Engineer: The target is a discoidin domain-containing protein from Actinomycetes, possibly one domain of a longer protein. The binder is a 91-residue minibinder.
Target sequence: MDLGATTNVATLSGAAVTATYTESGYSAAALRNGVVAEKAWSNWRPGTKNTSETLTVTLPASRAVTSVKLHFWRDGANTSWAQTVRVETRSSSGTWVAASGEVTVTAASSGNPVVEVPIAATTTDAVRVVLTPYANGYVTAGELEVYAQP
Starting binder sequence: QNNLDEFARLVGPGGGAALAVMRRIMSEGRMSERNFARFRRDVARAMREARRLRGARAKEDVLQEAMDRFKRHFKDISEYDTVHDAVLAAV

Predicted structure:
């Protein structure tokens, strides 16, 4: 085992994923089930689309987090991934601290987009990803991974 | 008696696309006549409530709450949006 290796701590017993909004029939909890190629979570809603969405991963204990990786789902012909994402971590006082700038999601013409956001190693018990959809768009995703040092 | 005729009255003359969606759902057997009657009644109630509300978001939320109870009957978000938008426009 490499002592510098990282592991996906979002799958730990006691970890949880929540979202500021979830389309009926989907679940933020499914974003940590280990299945990347599925429509596990969606923020679609009828009418006026949400212009921002936040996914939060809480961990059962503080870990030195080094990156976040979000696997989007391409929902048919729709541009159903974030235009940009940014990462924040929760401080020991319970405040949210910027851990990255805005990162543009790059998507090929086909397949499910993936974005990975490295951060300076930060000891925290929660991270969140702030998603900015395309104008009048929505976001679908299959898995949210949080990598941390052992 | 005719759920399609009564739905047409709810969405009004601008609701042709939504009526076409509901007609397709019924012709493909995706919703029973009983569930369509429930859908129509729930939507009508939500429209009355929405007319009493201030703000576009509040109206959208009330209509969404009613329509979500029948969401499995819609093939995709396009069908759902078409109906929701027509109902909202008729509010």
């Amino acid at each position: 085992m490499d002592l510098g290796a990282t592991t996906n701590v979002a799958t730990l017993s006691g970890a949880a994923v929540t979202a500021t909004y979830t389309e009926s029939g989907y679940s933020a909890a499914a974003l940590r089930n280990g299945v990347v190629a599925e429509k596990a979570w969606s923020n679609w809603r009828p009418g006026t689309k949400n212009t921002s969405e936040t996914l939060t991963v809480t961990l059962p204990a503080s870990r030195a987090v080094t990156s976040v990786k979000l696997h989007f789902w391409r929902d048919g012909a729709n541009t159903s991934w974030a235009q940009t994402v940014r990462v924040e971590t929760r401080s020991s006082s319970g405040t949210w601290v910027a851990a990255s700038g805005e990162v543009t999601v790059t998507a090929a013409s086909s397949g499910n987009p993936v974005v990975e956001v490295p951060i300076a190693a930060t000891t925290t018990d929660a991270v969140r990803v702030v998603l900015t959809p395309y104008a009048n768009g929505y976001v679908t995703a299959g898995e949210l991974e949080v990598y941390a040092q052992p | 008696q005719n759920n399609l005729d009564e739905f047409a009255r709810l969405v009004g003359p601008g609701g042709g696309a939504a009526l076409a969606v509901m007609r397709r759902i019924m012709s493909e057997g995706r919703m029973s006549e009983r569930n369509f009657a429930r859908f129509r009644r729930d939507v009508a109630r939500a429209m009355r409530e929405a007319r009493r509300l201030r703000g576009a978001r509040a109206k959208e939320d009330v209509l969404q709450e009613a329509m979500d109870r029948f969401k499995r009957h819609f093939k995709d978000i396009s069908e759902y949006d078409t109906v929701h938008d027509a109902v909202l426009a008729a509010v």
Structures and binding changes alike are computed predictions here; nothing has been measured in a lab. The first variant carries two mutations, E60L and D81Y. What verdict would you give the pair for binding the target?

Analyst: Unfavourable; predicted binding goes down by a large margin, so the start remains the running best. In the start, the binder's E60 on helix 4 hydrogen-bonds to the target's T48, through both its side chain and its backbone, and packs against G47 and T48. D81 on helix 5 forms a salt bridge with the target's K49 and packs on W44. The variant has no reliably predicted pose, so its new contacts can't be read. Both mutations remove a negative charge from a polar patch, a likely reason, but the pair can't be split into shares.

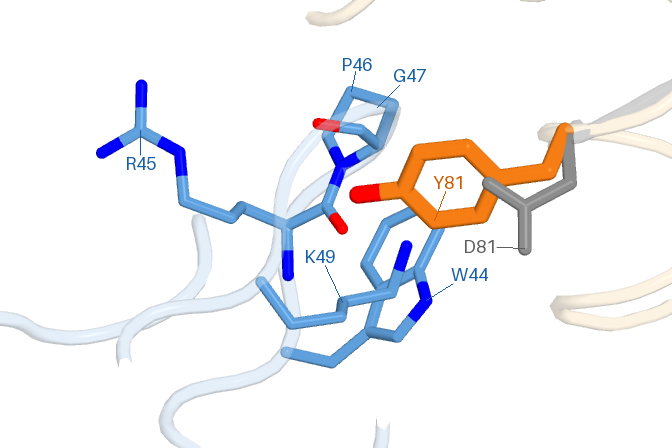
D81Y laid onto the earlier design's pose, near the target's W44, R45, P46, G47 and K49, with the old side chain in gray, the new one in orange and target residues in blue. Each close-up shows one of several predicted models, with close polar atoms joined by dashes; some don't hold up in repeat predictions, and the text doesn't count them.

Engineer: Next, E60D alone on the start. Characterise its effect on binding to the target.

Analyst: Predicted binding suffers badly, and the mutation is dropped. Aspartate keeps the negative charge of E60 but is one carbon shorter. The likely problem is reach: the shorter side chain may no longer hold T48 as glutamate does. The model doesn't settle on a dependable pose, so that stays an inference.

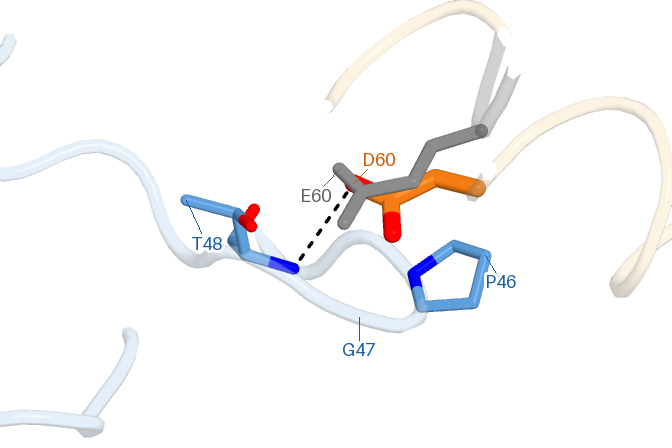
E60D, with the target's P46, G47 and T48.

Engineer: Now I77L together with Y80F. Is this variant expected to increase the affinity of the binder for the target?

Analyst: No; a large decrease is expected, and neither mutation is kept. Both residues are on the binder's helix 5. I77 packs on the target's W44 and Y138, while Y80 packs on W44 and P46. The replacements are conservative: leucine is an isomer of isoleucine, and phenylalanine is tyrosine without its hydroxyl. The starting contacts don't explain so large a loss, the variant's pose is uncertain, and nothing here says which mutation matters more.

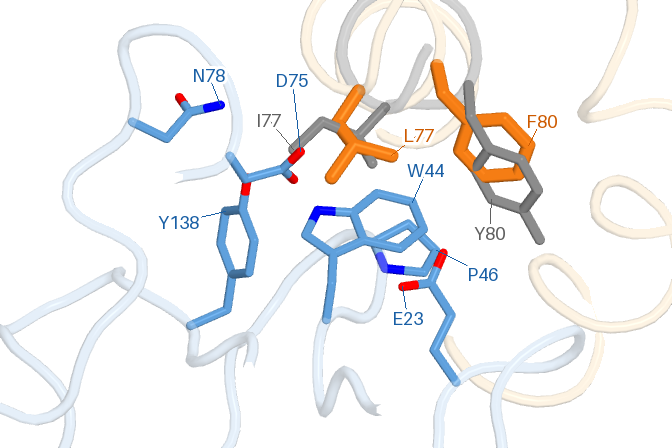
I77L and Y80F, with the target's E23, W44, P46, D75, N78 and Y138.

Engineer: D68R and Y80V, again on the start. What's the verdict?

Analyst: Unfavourable; binding is predicted to drop sharply, and the start stands. D68, on helix 4, only grazes the target's S24. Y80 has more to lose, since its ring lies against W44 and P46, and valine is smaller and has no ring. That may contribute, but D68R also reverses a charge, and the two changes aren't separated. Again, no trustworthy pose emerges.

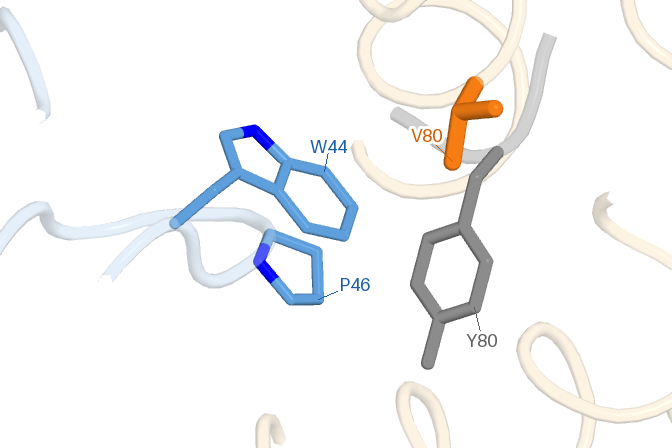
Y80V, with the target's W44 and P46.

Engineer: Characterise the effect of R57H.

Analyst: Binding is predicted to be much weaker, so R57 stays. This helix 4 residue packs on the target's R45 and T48, and its side chain hydrogen-bonds to the backbone of T48. It does so despite sitting near the like charge of R45. Histidine is shorter and often uncharged, so it may not keep those contacts, though the variant's pose is too unsure to check.

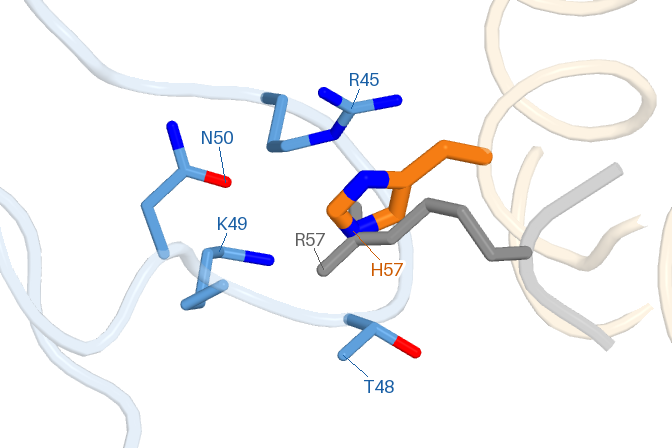
R57H, with the target's R45, T48, K49 and N50.

Engineer: Back to position 60, this time with E60W. Is an increase in affinity expected?

Analyst: No; a large decrease is expected, and E60 is retained. Tryptophan is bulky and has no carboxylate, so it can't replace glutamate's side-chain hydrogen bond to T48. Its size may also be hard to fit beside G47 and T48. No settled pose is predicted to show where it would go.

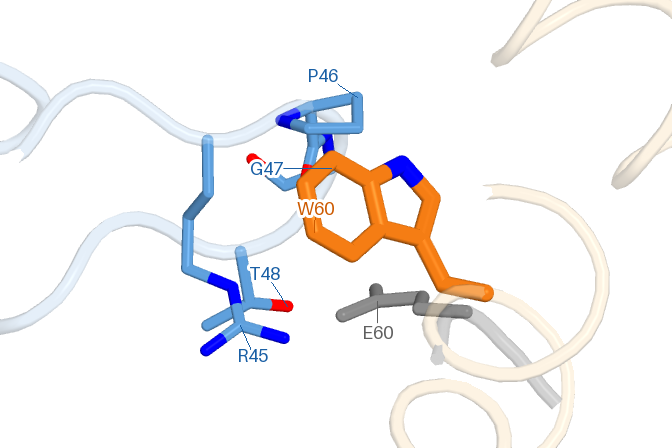
E60W laid onto the earlier design's pose, with the target's R45, P46, G47 and T48.

Engineer: Q64W, on the start. Your verdict for binding the target?

Analyst: Favourable; predicted binding goes up, and W64 is carried forward in the running best. Q64 on helix 4 hydrogen-bonds to the target's Y21 and packs on P46. W64 gives up that hydrogen bond and packs on W44, R45 and P46. The broader aromatic surface probably outweighs the lost polar contact, along with two small losses elsewhere: R57's packing on T48 and K71's hydrogen bond to the backbone of S24.

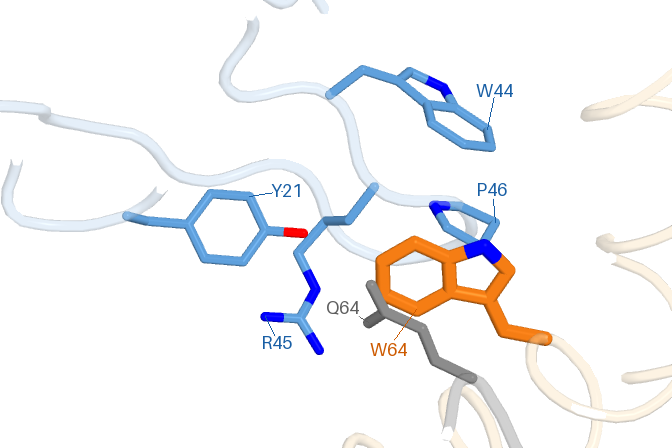
Q64W, with the target's Y21, W44, R45 and P46.

Engineer: With W64 in place, characterise the effect of H84K.

Analyst: Predicted binding suffers heavily, so H84 stays. It lies on helix 5 and packs on the target's P46. Lysine swaps a flat ring for a flexible, charged chain, which is probably a poorer partner for proline. The model offers no firm pose for the variant.

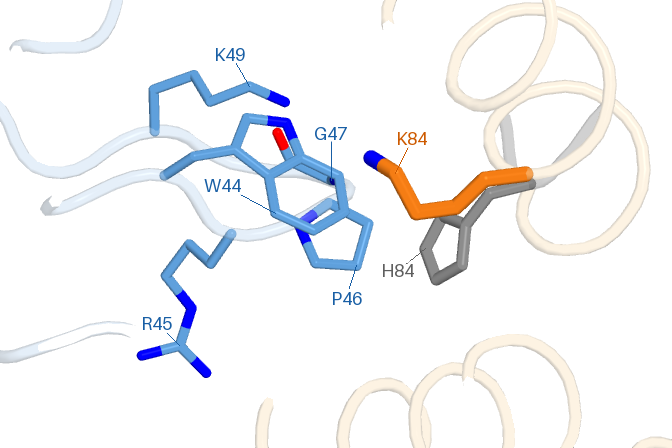
H84K laid onto the earlier design's pose, with the target's W44, R45, P46, G47 and K49.

Engineer: Is R57Q expected to increase the affinity?

Analyst: No; a large decrease is expected, and R57 is kept. At this stage it packs on the target's R45 and hydrogen-bonds to the backbone of T48. Glutamine can still hydrogen-bond, but it is shorter and uncharged, and either difference could matter. The resulting pose isn't reliable enough to say which.

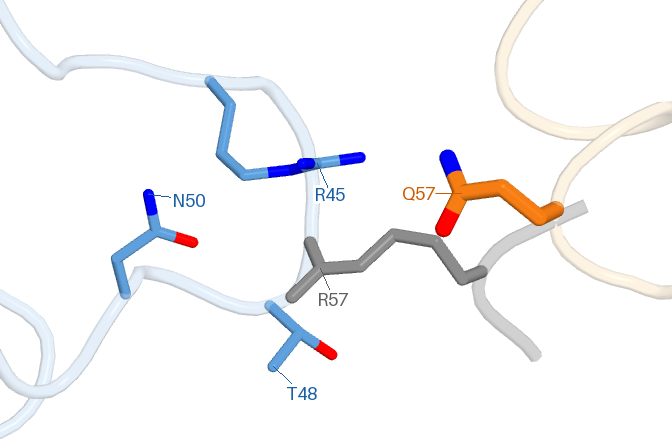
R57Q, with the target's R45, T48 and N50.

Engineer: Position 84 again, now H84F. What verdict does it get?

Analyst: Favourable; predicted binding goes up by a large margin, and F84 joins W64 in the running best. F84 still packs on P46 and now reaches G47 too. A greasy aromatic ring likely suits this proline-glycine stretch better than histidine's more polar one. W64 loses its contact with W44, but the net prediction is still strongly positive.

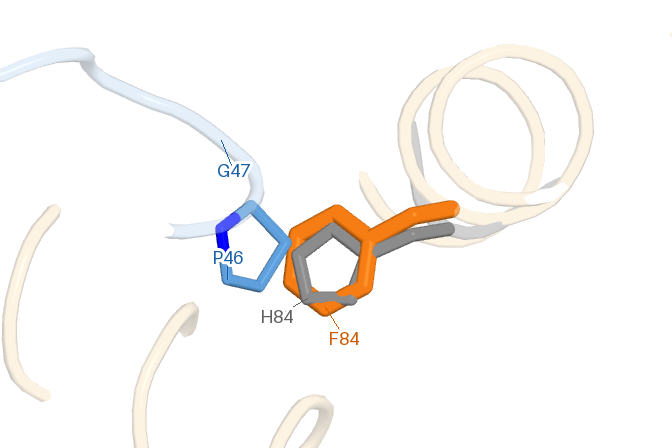
H84F, with the target's P46 and G47.

Engineer: E60R with W64Y, on that new background. Characterise the effect.

Analyst: Binding is predicted to fall steeply, and both mutations are rejected. E60R reverses the charge of the residue that hydrogen-bonds to T48, while W64Y trades one aromatic for a smaller one at a position packing on R45 and P46. The charge reversal is a plausible culprit, but the pair isn't separated and no pose is predicted with confidence.

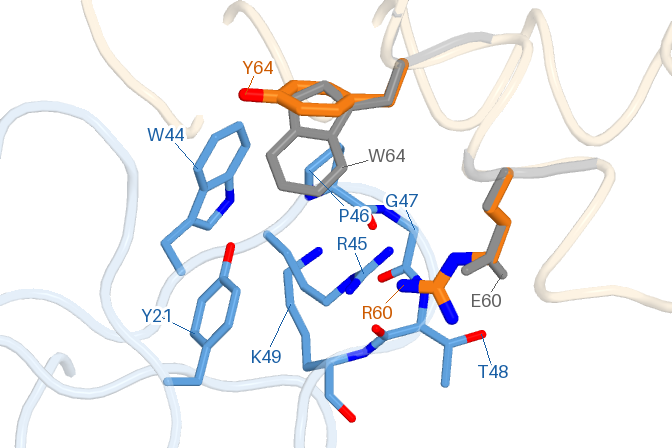
W64Y and E60R laid onto the earlier design's pose, with the target's Y21, W44, R45, P46, G47, T48 and K49.

Engineer: What about W64Q, which restores the starting residue while keeping F84? Is an increase expected?

Analyst: No; a large decrease is expected, so W64 remains. Q64 keeps its packing on P46 but loses W64's contact with R45, and the hydrogen bond to Y21 seen in the start doesn't return. Less packing surface with no polar contact in exchange is the likely reason.

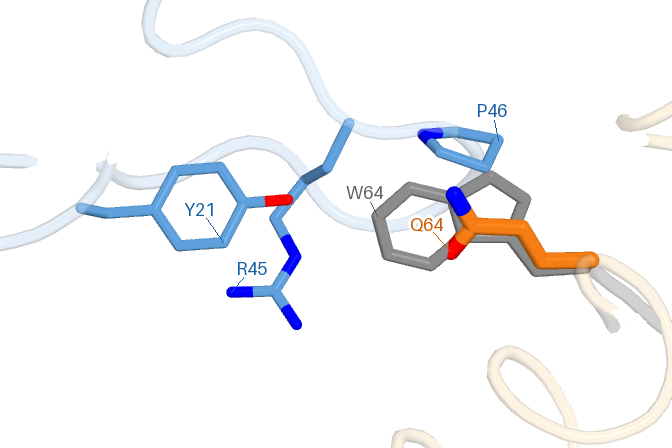
W64Q, with the target's Y21, R45 and P46.

Engineer: Y80L next. Your verdict?

Analyst: Unfavourable; predicted binding goes down, and Y80 stays. L80 still packs on the target's W44 but loses P46. Nearby, W64 moves from R45 to W44, and K71 loses its packing on W44. Leucine is greasy but not aromatic, so it probably covers this surface less well than tyrosine.

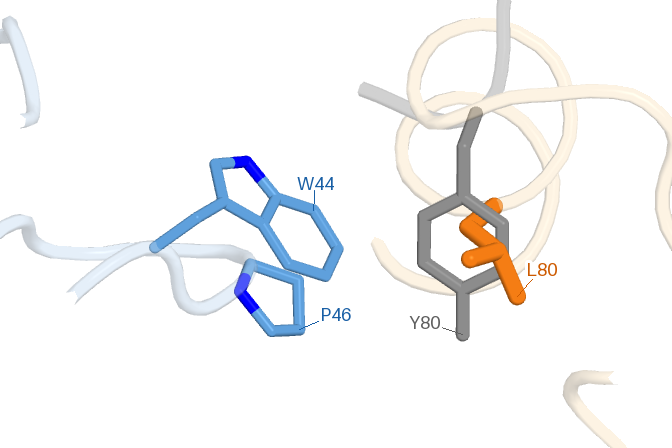
Y80L, with the target's W44 and P46.

Engineer: Characterise the effect of R57K.

Analyst: Binding is predicted to be essentially unaltered, and R57 is retained. K57 loses the packing on R45 and the hydrogen bond to the backbone of T48, yet keeps a positive charge near R45. The lost contacts alone would suggest a penalty, so they don't explain the flat result.

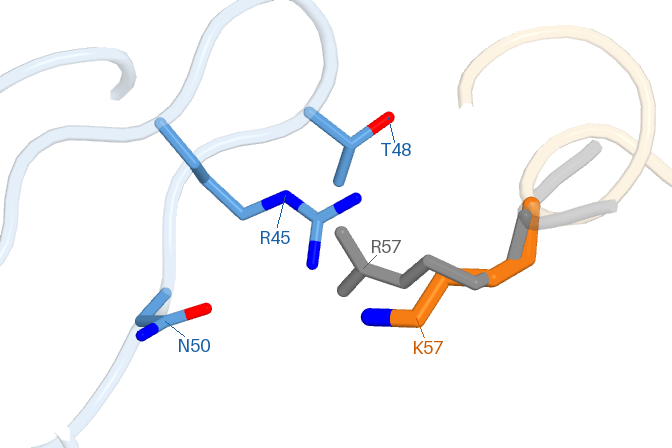
R57K, with the target's R45, T48 and N50.

Engineer: Now W64Q again, this time combined with I77H. Is this variant expected to bind more tightly?

Analyst: Yes, an increase is expected, and Q64 and H77 both enter the running best beside F84. Q64 now hydrogen-bonds to the target's Y21 and R45 while packing on P46. H77 keeps I77's packing on W44 and Y138, and adds packing and a hydrogen bond to E23. W64Q alone is predicted to be harmful on this background, so adding I77H is what turns the result around, probably through its polar contact with the acidic E23. I77H without W64Q remains untested.

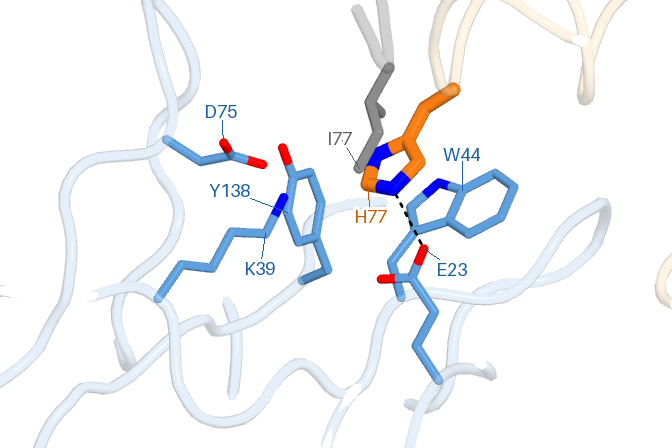
I77H, with the target's E23, K39, W44, D75 and Y138.

Engineer: E49R, over on helix 3. What's the verdict?

Analyst: Neutral; predicted binding is flat, and E49 stays. Neither side chain makes a steady contact with the target, so even a reversed charge seems to matter little here.

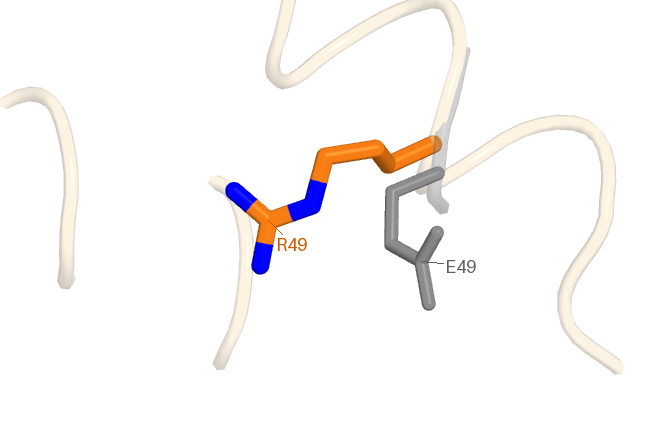
E49R, with no target residue close enough to be drawn.

Engineer: Characterise the effect of Q64F on this background.

Analyst: Predicted binding suffers, and Q64 is kept. F64 packs on the target's Y21, R45 and P46, but gives up the hydrogen bonds to Y21 and R45. R57 gains a hydrogen bond to N50 and D68 one to S24, while H77 loses its packing on E23. The loss of polar contacts at 64 probably outweighs the added packing.

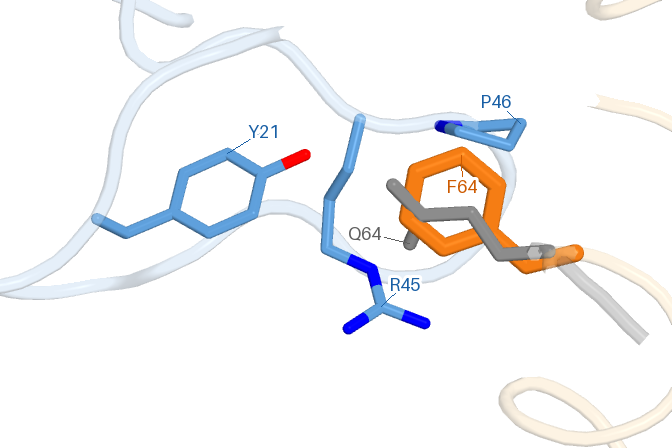
Q64F, with the target's Y21, R45 and P46.

Engineer: And H77E? Is an increase in affinity expected?

Analyst: No; a large decrease is expected, and H77 stays. E77 gains a salt bridge with the target's K39, but puts a negative charge close to E23 and D75 and loses the hydrogen bond to E23 and the packing on Y138. Repulsion between like charges is the likely reason.

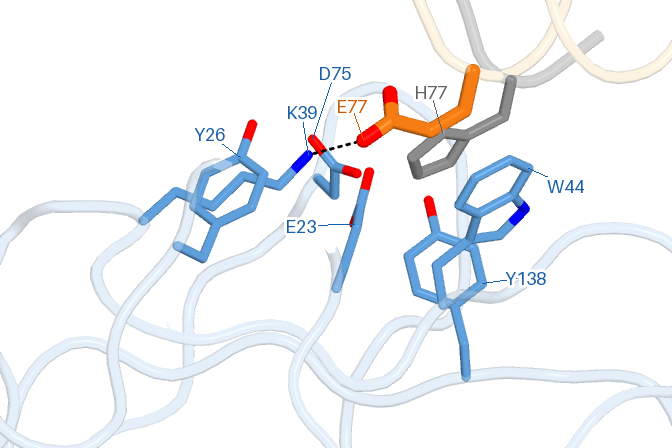
H77E, with the target's E23, Y26, K39, W44, D75 and Y138.

Engineer: That was the last variant. Which design comes out on top?

Analyst: The one carrying I77H and H84F, with position 64 back to its original glutamine. It is predicted to bind far better than the start.
Final binder sequence: QNNLDEFARLVGPGGGAALAVMRRIMSEGRMSERNFARFRRDVARAMREARRLRGARAKEDVLQEAMDRFKRHFKDHSEYDTVFDAVLAAV

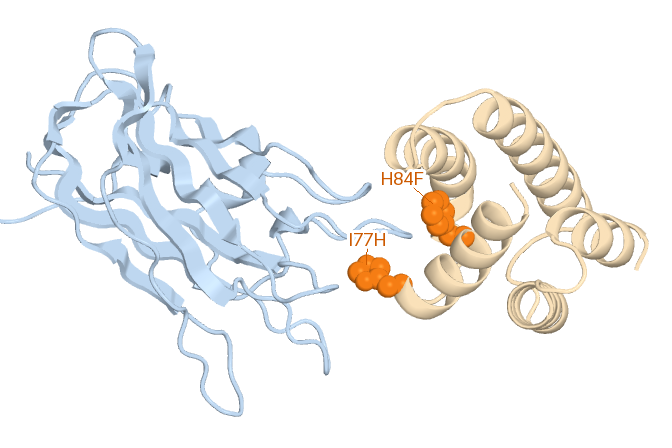
The whole final complex, with the target in pale blue, the binder in pale orange and the side chains that differ from the start as orange spheres.

Engineer: So what does this target want from a binder?

Analyst: The predictions favor two helices with different jobs. On helix 4, position 60 wants glutamate beside T48: shortening it to aspartate or replacing it with tryptophan is costly, and leucine and arginine fail too, though only in pairs. Position 57 favors a long, positively charged side chain; lysine matches arginine, while histidine and glutamine do not. D61 and K71, which pair with the target's R45 and E23, were never varied, so their value is only inferred from their salt bridges.

On helix 5, position 84 favors a greasy aromatic against P46 and G47, and a lysine there is best avoided. Position 80 favors tyrosine over W44 and P46: leucine is worse, and phenylalanine and valine appear only in failed pairs. Position 77 favors histidine near E23, at least with Q64, and glutamate should be avoided. D81 pairs with K49, but its only replacement came alongside E60L, so its importance is less certain.

Position 64 depends on its surroundings. Tryptophan helps when I77 is present, while glutamine is preferred over phenylalanine once H77 is there. The broader lesson is to match charge and polarity around E23, R45, T48 and K49, lay aromatic rings on W44 and P46, and retest a position when its neighbors change.